The target is a NifU N-terminal domain-containing protein from Acetobacteraceae, part of the NIF system for iron-sulfur cluster assembly. Its partner here is a 65-residue helical minibinder.

Target sequence: MTQGDLYRRLVVERARAPMFGGQVADAQAQGEGTNPLCGDRVRLTASMTPEGRIAAVRHETRGCAICAASADLMAEHVTGHDAAQVAELGTVFETMLKTGEPAEGAGDLAVFAPLHQHRSRIRCATLPWTALTAMLNDLKDR

Starting binder: SVTEELERMARELAEEIVREPNRDFARRYKELEEVREAAIERGPELSVRVGRAAERAFDAWLEAQ

This is the structural model for those sequences.
Amino acid sequence: MTQGDLYRRLVVERARAPMFGGQVADAQAQGEGTNPLCGDRVRLTASMTPEGRIAAVRHETRGCAICAASADLMAEHVTGHDAAQVAELGTVFETMLKTGEPAEGAGDLAVFAPLHQHRSRIRCATLPWTALTAMLNDLKDR
Amino acid sequence: SVTEELERMARELAEEIVREPNRDFARRYKELEEVREAAIERGPELSVRVGRAAERAFDAWLEAQ
Repeated sequence: MTQGDLYRRLVVERARAPMFGGQVADAQAQGEGTNPLCGDRVRLTASMTPEGRIAAVRHETRGCAICAASADLMAEHVTGHDAAQVAELGTVFETMLKTGEPAEGAGDLAVFAPLHQHRSRIRCATLPWTALTAMLNDLKDR
Repeated sequence: SVTEELERMARELAEEIVREPNRDFARRYKELEEVREAAIERGPELSVRVGRAAERAFDAWLEAQ
């Protein structure tokens, strides 16, 4: 079994049985991303610590397996972090998708590096990050 | 109509990929992507339906790996 096979299995597993699916009760922040070309949608709800770190975040995703797995892994990787750390991780993630090179500091998000070979699917992986940006903007405007 | 033909082509290509995901996937998926690009030019309702067919085909290939 190759490392690529293990990565694809993680994607399928997280899409089928997300660890961060649903809603955060009494959420302090929310955001949404949509892809008008295919109708995919990610909705995020989150609670924040007094220090401005994400205490909990959950997603409701309607889309392909890539989109659902990306939302779930993103939620896992941004929990406990502040907005600056989240923005840095988003930049690392986007660079990895452009180059195809698994990035240091990306954790399990590195499973998406092979998508550089399937460029039409890259938007599936980035849509949750669009919803996250909307969420952070919504929080800022309060 | 052109709209009906594009939708039929996308559905048939996607169904073929779902049935046999590893049979000539690169060529078949490229053909489906070309239909998708044409569907985008026809309007948003067709774009969404064809886009979802392309998503189903790609998901089937992922699951078959």

The site on the target brings together a helix running from D5 to R16, a stretch around L37 and C38, another around C64 and I66, and a basic patch from H118 to R121. The binder faces it with its second and third helices. All structures are computed, and every effect described rests on a model's assessment of the interface, not on measurement.

## Variant 1: F58Y

Binder F58, in helix 3, rests against target H118 and R121. True or false: F58Y is predicted to bind less tightly than the starting design?

Result: True, by a wide margin. The model cannot place this variant reliably. Tyrosine adds only a hydroxyl, so this spot may be a poor fit for a polar ring tip.

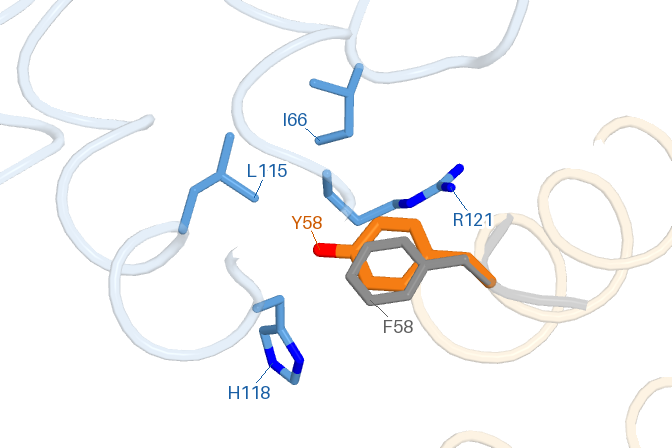
F58Y is overlaid on the earlier pose, with the old side chain gray, the new one orange, and target I66, L115, H118 and R121 blue. Only one of the repeated predictions is pictured each time, with dashes for its possible hydrogen bonds; some don't hold up in repeat predictions, and the text doesn't count them.

## Variant 2: E55W

Binder E55, in helix 3, touches target C38 and C64, close to the like charge of D40. How does E55W compare with the starting design in predicted affinity?

Result: It falls far short, and no dependable binding arrangement emerges. The bulky indole is probably too large for this space.

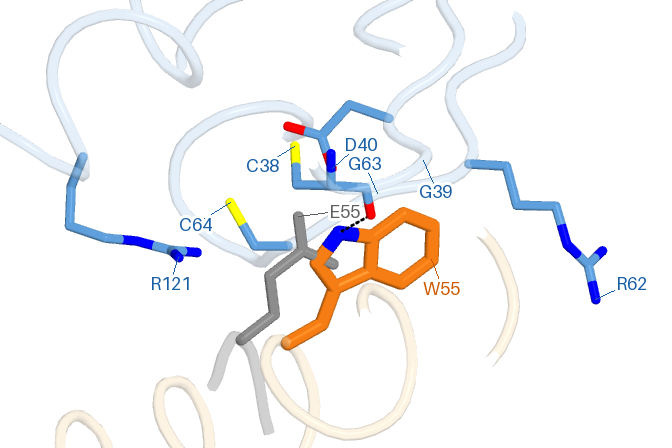
E55W is shown with target C38, D40, C64 and R121.

## Variant 3: E63M

Binder E63, late in helix 3, contacts target V12 and forms a salt bridge with R16. Is E63M expected to bind worse than the starting design?

Result: No, they are comparable, and E63 stays. Methionine gives up the salt bridge but still meets target V12, suggesting that the charge pair is dispensable.

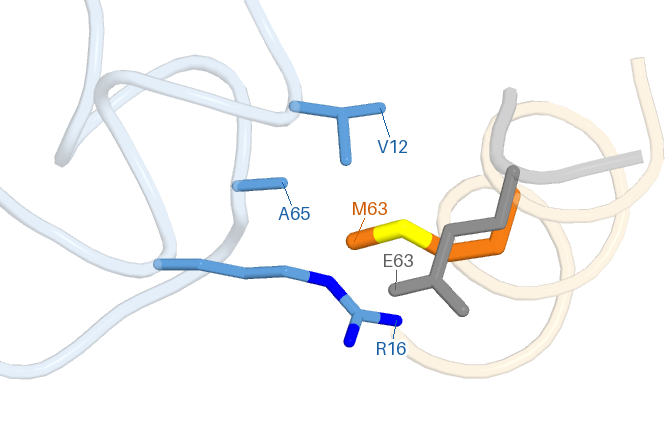
E63M is shown with target V12, R16 and A65.

## Variant 4: Q65A

Q65, the binder's last residue, lies against target R8. Is Q65A a predicted gain-of-affinity mutation?

Result: Yes, modelled affinity improves, and Q65A is carried forward. The alanine touches target D5 and R8. Binder F58 also reaches target L115, while binder W61 gains packing and a backbone hydrogen bond with target R8. A smaller terminal residue may let the helix settle closer.

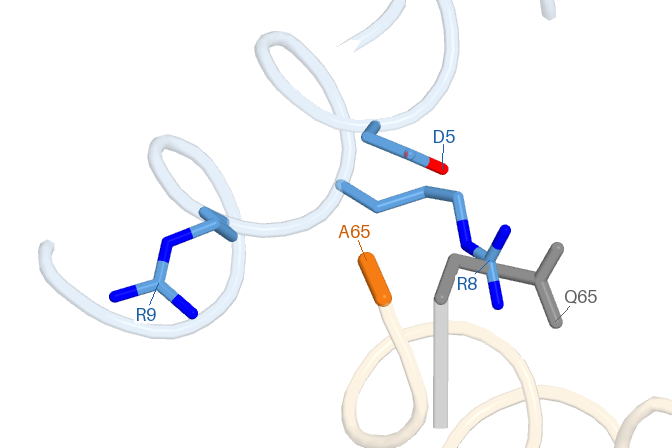
Q65A is shown with target D5, R8 and R9.

## Variant 5: E55N

Binder E55 still sits against target C38 and C64, near acidic D40. How would the neutral replacement E55N change predicted engagement?

Result: It leaves engagement about unchanged and is not kept. Asparagine hydrogen-bonds to target D40 and R121 and touches C64, and the backbone of binder A54 bonds to target R121. These gains may be offset by lost packing on target C38.

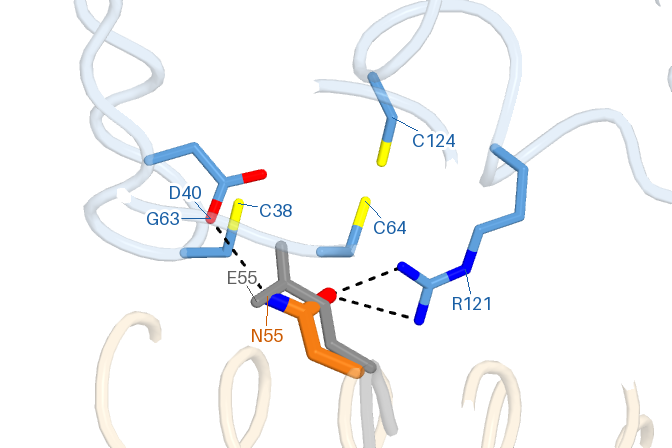
E55N is shown with target C38, D40, C64 and R121.

## Variant 6: V48A

Binder V48, early in helix 3, leans on target C38. In which direction would you predict V48A shifts affinity?

Result: Downward; computed affinity drops sharply, leaving no trustworthy model of the complex. Valine's branched side chain probably supplies nonpolar contact that alanine is too short to make.

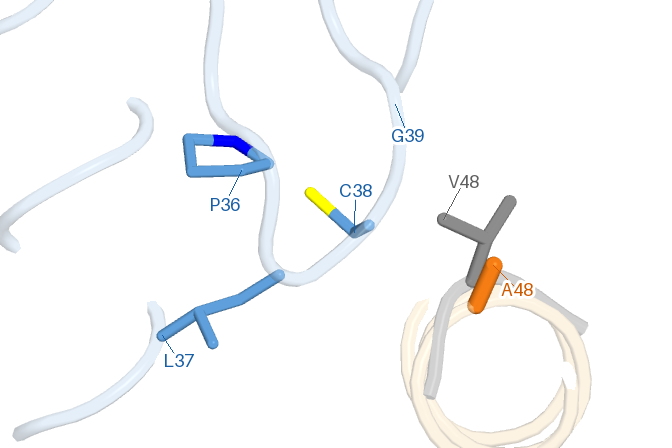
V48A is shown with target P36, L37, C38 and G39.

## Variant 7: A26E

Binder A26, in helix 2, makes no consistent contact with the target. True or false: A26E is predicted to bind less tightly than the best design so far?

Result: False; it is predicted to bind more tightly, and A26E joins Q65A. Glutamate lies against target H118 and hydrogen-bonds to it. Binder W61 also gains contact with target H118, and binder L62 with target Y7. The longer polar side chain appears to reach a partner that alanine cannot.

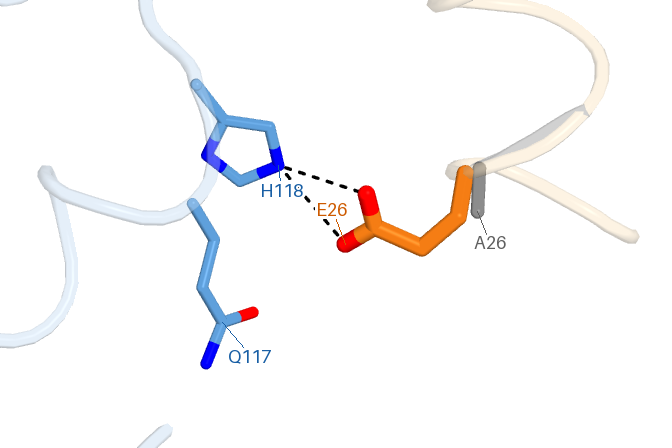
A26E is shown with target Q117 and H118.

## Variant 8: F58Y

Binder F58 now nestles among target I66, L115, H118 and R121. In this setting, how does F58Y compare with the best design so far in predicted affinity?

Result: It falls short. Tyrosine hydrogen-bonds to target Y7 and H118 but loses L115, and binder Y29 trades its hydrogen bond to target R121 for packing. Accommodating the hydroxyl seems to cost more than its bonds return.

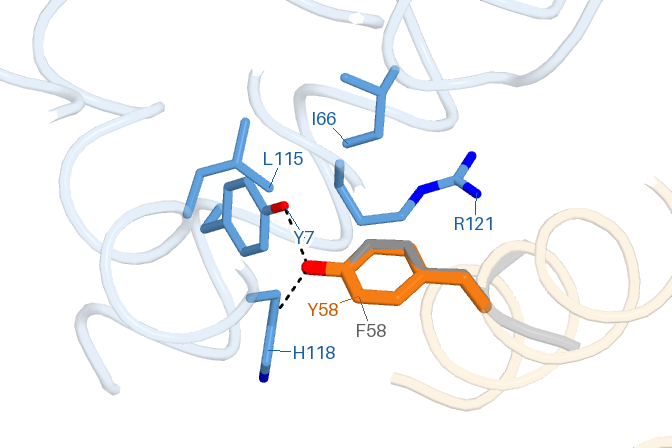
F58Y is shown with target Y7, I66, L115, H118 and R121.

## Variant 9: E55N

With A26E in place, binder E55 still contacts target C38 and C64 beside D40. Is E55N expected to bind worse than the best design so far?

Result: No, they are comparable, and E55 stays. The hydrogen bonds to target D40 and R121 reappear, as does the one from binder A54's backbone. Such bonds may add little because polar groups must give up water to form them.

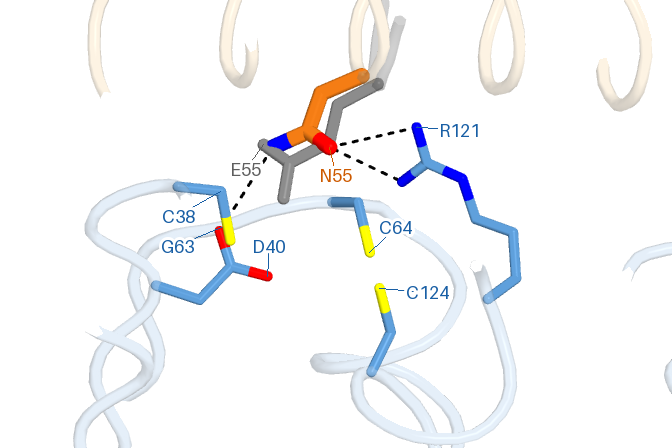
E55N is shown beside target C38, D40, C64 and R121.

## Variant 10: E55H

Histidine would put a small ring where binder E55 meets target C38 and C64. Is E55H a predicted gain-of-affinity mutation?

Result: No, modelled affinity is about the same, and the mutation is dropped. Histidine touches target C38, C64 and R121. Binder A65 gains a backbone hydrogen bond to target R9, while binder D59 loses contact with target C64. Removing the negative charge near target D40 apparently brings little net benefit.

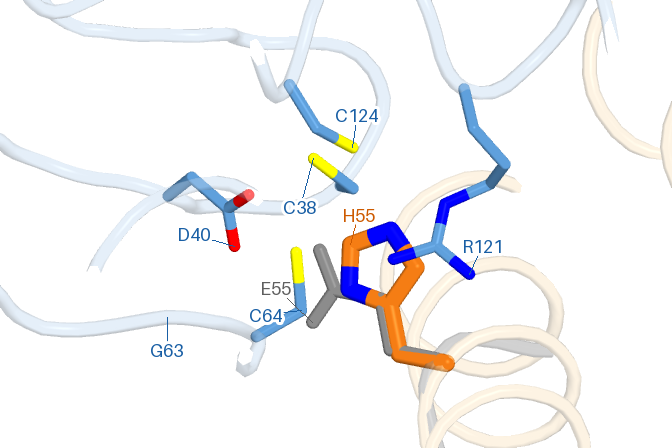
E55H is shown with target C38, D40, C64 and R121.

## Variant 11: D59M

Binder D59, in helix 3, contacts target C64 and A65 and hydrogen-bonds to the latter's backbone. How would D59M change predicted engagement?

Result: It weakens engagement greatly. Methionine retains only its packing against target A65, and binder I40, S47 and V48 lose their contacts with the target's L37–C38 loop. The aspartate's backbone bond may hold the whole binder in register.

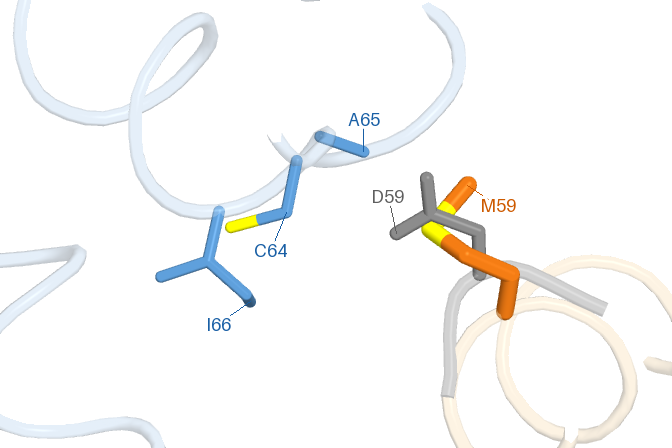
D59M is shown with target C64, A65 and I66.

## Variant 12: Y29S

Binder Y29, in helix 2, rests on target H118 and hydrogen-bonds to R121. Which way would you expect Y29S to move affinity?

Result: Downward; predicted affinity falls steeply. Serine only grazes target H118, binder E26 loses its hold on that histidine, and binder V48 parts from target C38. Serine has a hydroxyl too, but presumably lacks the ring's reach and support for its neighbours.

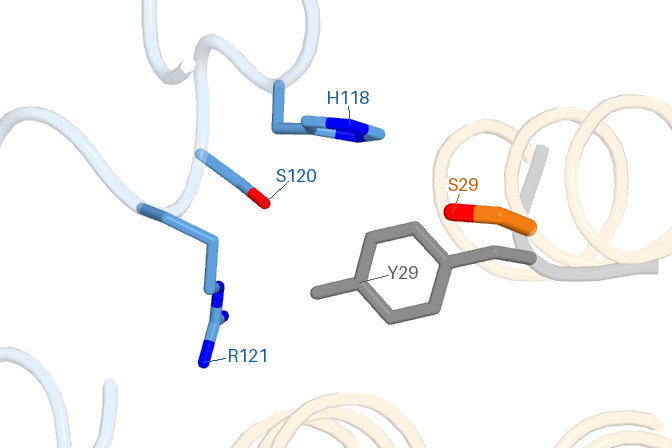
Y29S is shown with target H118, S120 and R121.

## Variant 13: E55A

Alanine would remove most of the side chain with which binder E55 touches target C38 and C64. True or false: E55A is predicted to bind less tightly than the best design so far?

Result: False; predicted binding is roughly equal, and E55 stays. Alanine only brushes target C64 and R121. With asparagine and histidine also tolerated, this position seems to contribute little, provided it avoids the bulk of tryptophan.

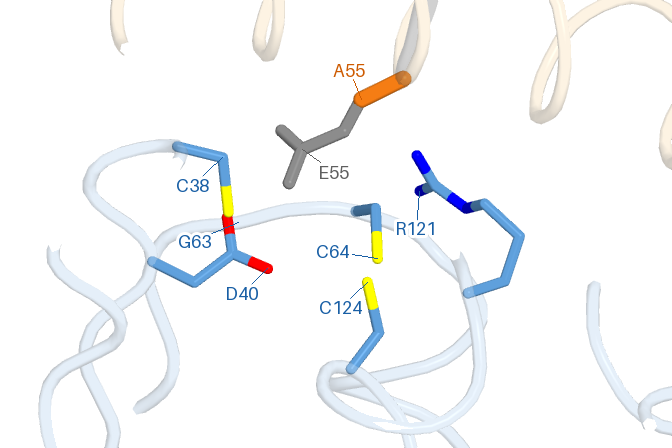
E55A is shown with target C38, D40, C64 and R121.

## Variant 14: W61L

Binder W61, in helix 3, contacts target Y7, R8 and H118, and its backbone hydrogen-bonds to R8. How does W61L compare with the best design so far in predicted affinity?

Result: It falls far short, and its placement on the target becomes uncertain. Leucine is hydrophobic, but probably too small to span the target's first helix and H118.

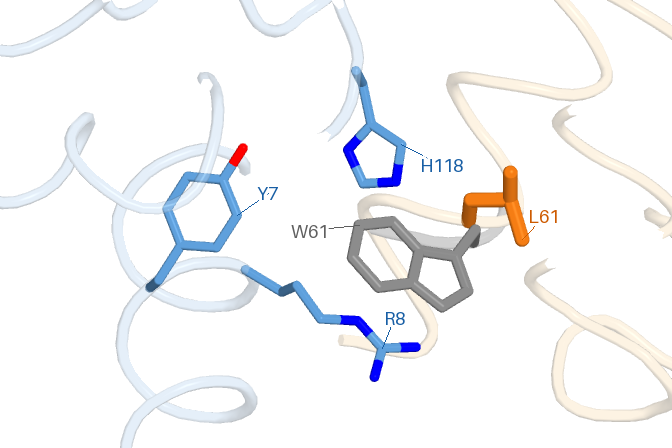
W61L is overlaid on the earlier pose with target Y7, R8 and H118.

## Variant 15: N22L

Binder N22, in the loop before helix 2, hydrogen-bonds to target R8. Is N22L expected to bind worse than the best design so far?

Result: Yes, far worse, with no reliably modelled complex. Leucine's side chain cannot make that bond, and asparagine may also help shape the loop. This variant does not separate the two possibilities.

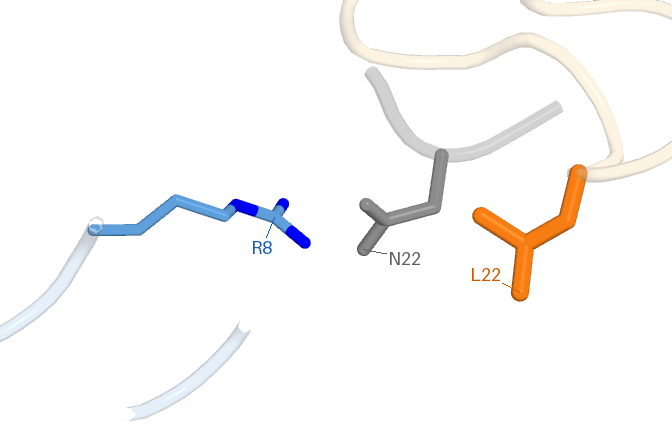
N22L is overlaid on the earlier pose with target R8.

## Variant 16: E26L

Binder E26 both touches and hydrogen-bonds to target H118. Is E26L a predicted gain-of-affinity mutation?

Result: No, it greatly reduces computed affinity, and the model finds no convincing fit. The lost bond is unlikely to be the whole reason, since earlier designs manage with alanine here. Branched nonpolar bulk may fit poorly beside the histidine.

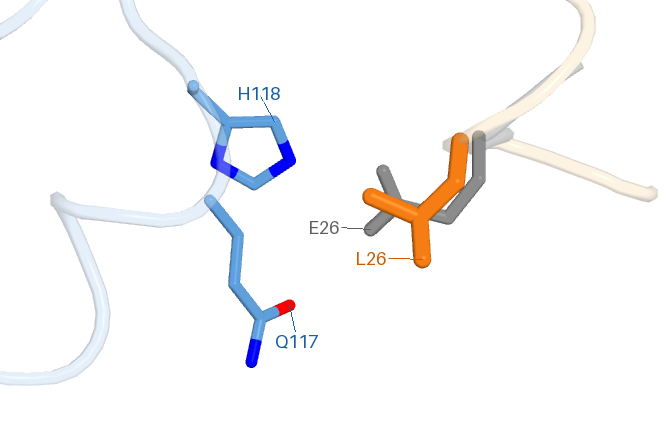
E26L is overlaid on the earlier pose with target Q117 and H118.

## Variant 17: E63N

Binder E63 still lies against target V12 and pairs with the charge of R16. How would E63N change predicted engagement?

Result: It weakens engagement. Asparagine still touches target V12 and hydrogen-bonds to R16, so the contacts offer no clear explanation. Since uncharged methionine is tolerated in the starting design, length may matter more than charge.

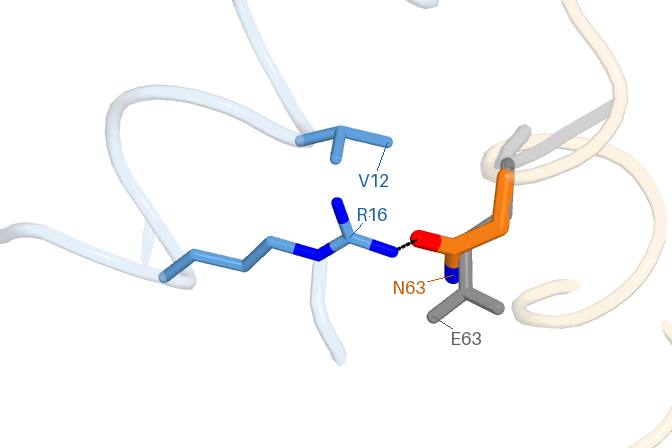
E63N is shown with target V12 and R16.

## Variant 18: R36H

Binder R36, in helix 2, only skims target L37 and S120. In which direction would you predict R36H shifts affinity?

Result: Upward; predicted affinity rises, and R36H is carried forward. Histidine settles against target L37 and hydrogen-bonds to its backbone. Binder E33 gains packing with target S120, and binder E55 with target R121. The compact ring probably fits better, and shedding a positive charge near the target's basic patch may help.

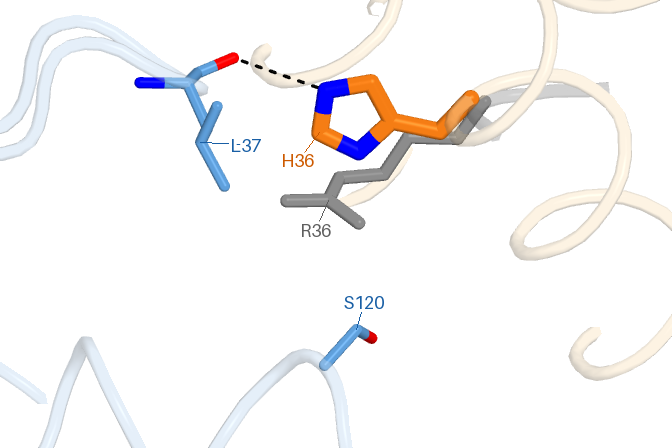
R36H is shown with target L37 and S120.

## Variant 19: W61R

Binder W61 continues to bridge target Y7, R8 and H118. True or false: W61R is predicted to bind less tightly than the best design so far?

Result: True, far less tightly, and no credible bound structure is obtained. Arginine lacks the broad aromatic surface, and its charge may be repelled by target R8.

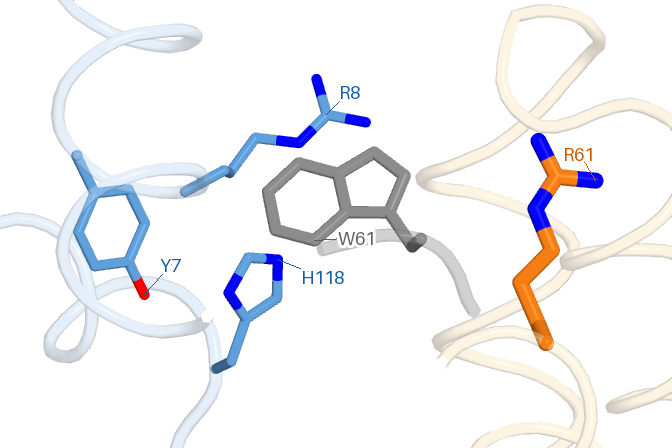
W61R is overlaid on the earlier pose with target Y7, R8 and H118.

## The resulting design

The overall best design carries A26E, R36H and Q65A. It is predicted to bind far better than the starting design, through a confidently modelled interface.

Final binder: SVTEELERMARELAEEIVREPNRDFERRYKELEEVHEAAIERGPELSVRVGRAAERAFDAWLEAA

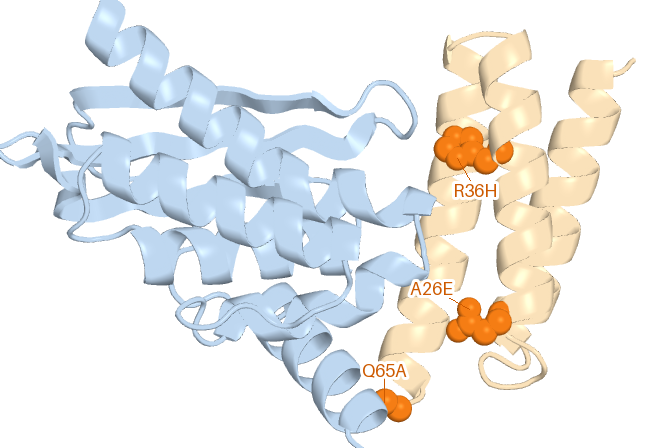
The whole complex shows the target in pale blue and the binder in pale orange, with the side chains from A26E, R36H and Q65A as orange spheres.

## What this target wants

The predictions favor a cluster of binder aromatics around target H118: tyrosine at 29 to reach target R121, phenylalanine at 58 against target I66 and L115, and tryptophan at 61 extending to target Y7 and R8. Further along the interface, they favor nonpolar valine at binder position 48 against target C38.

Around these, they favor well-placed polar side chains. Binder N22 and E26 bond to target R8 and H118, respectively, while binder H36 and D59 bond to the target backbone at L37 and A65. The binder's own position 65 does better with a small alanine, and 63 appears to prefer a long side chain, charged or not. Position 55 accepts several small or medium residues.

The predictions argue against shrinking binder positions 29, 48, 61 or 63, and against putting large nonpolar residues at 22, 26 or 59. They also disfavor a hydroxyl at 58, arginine at 61 and the bulk of tryptophan at 55.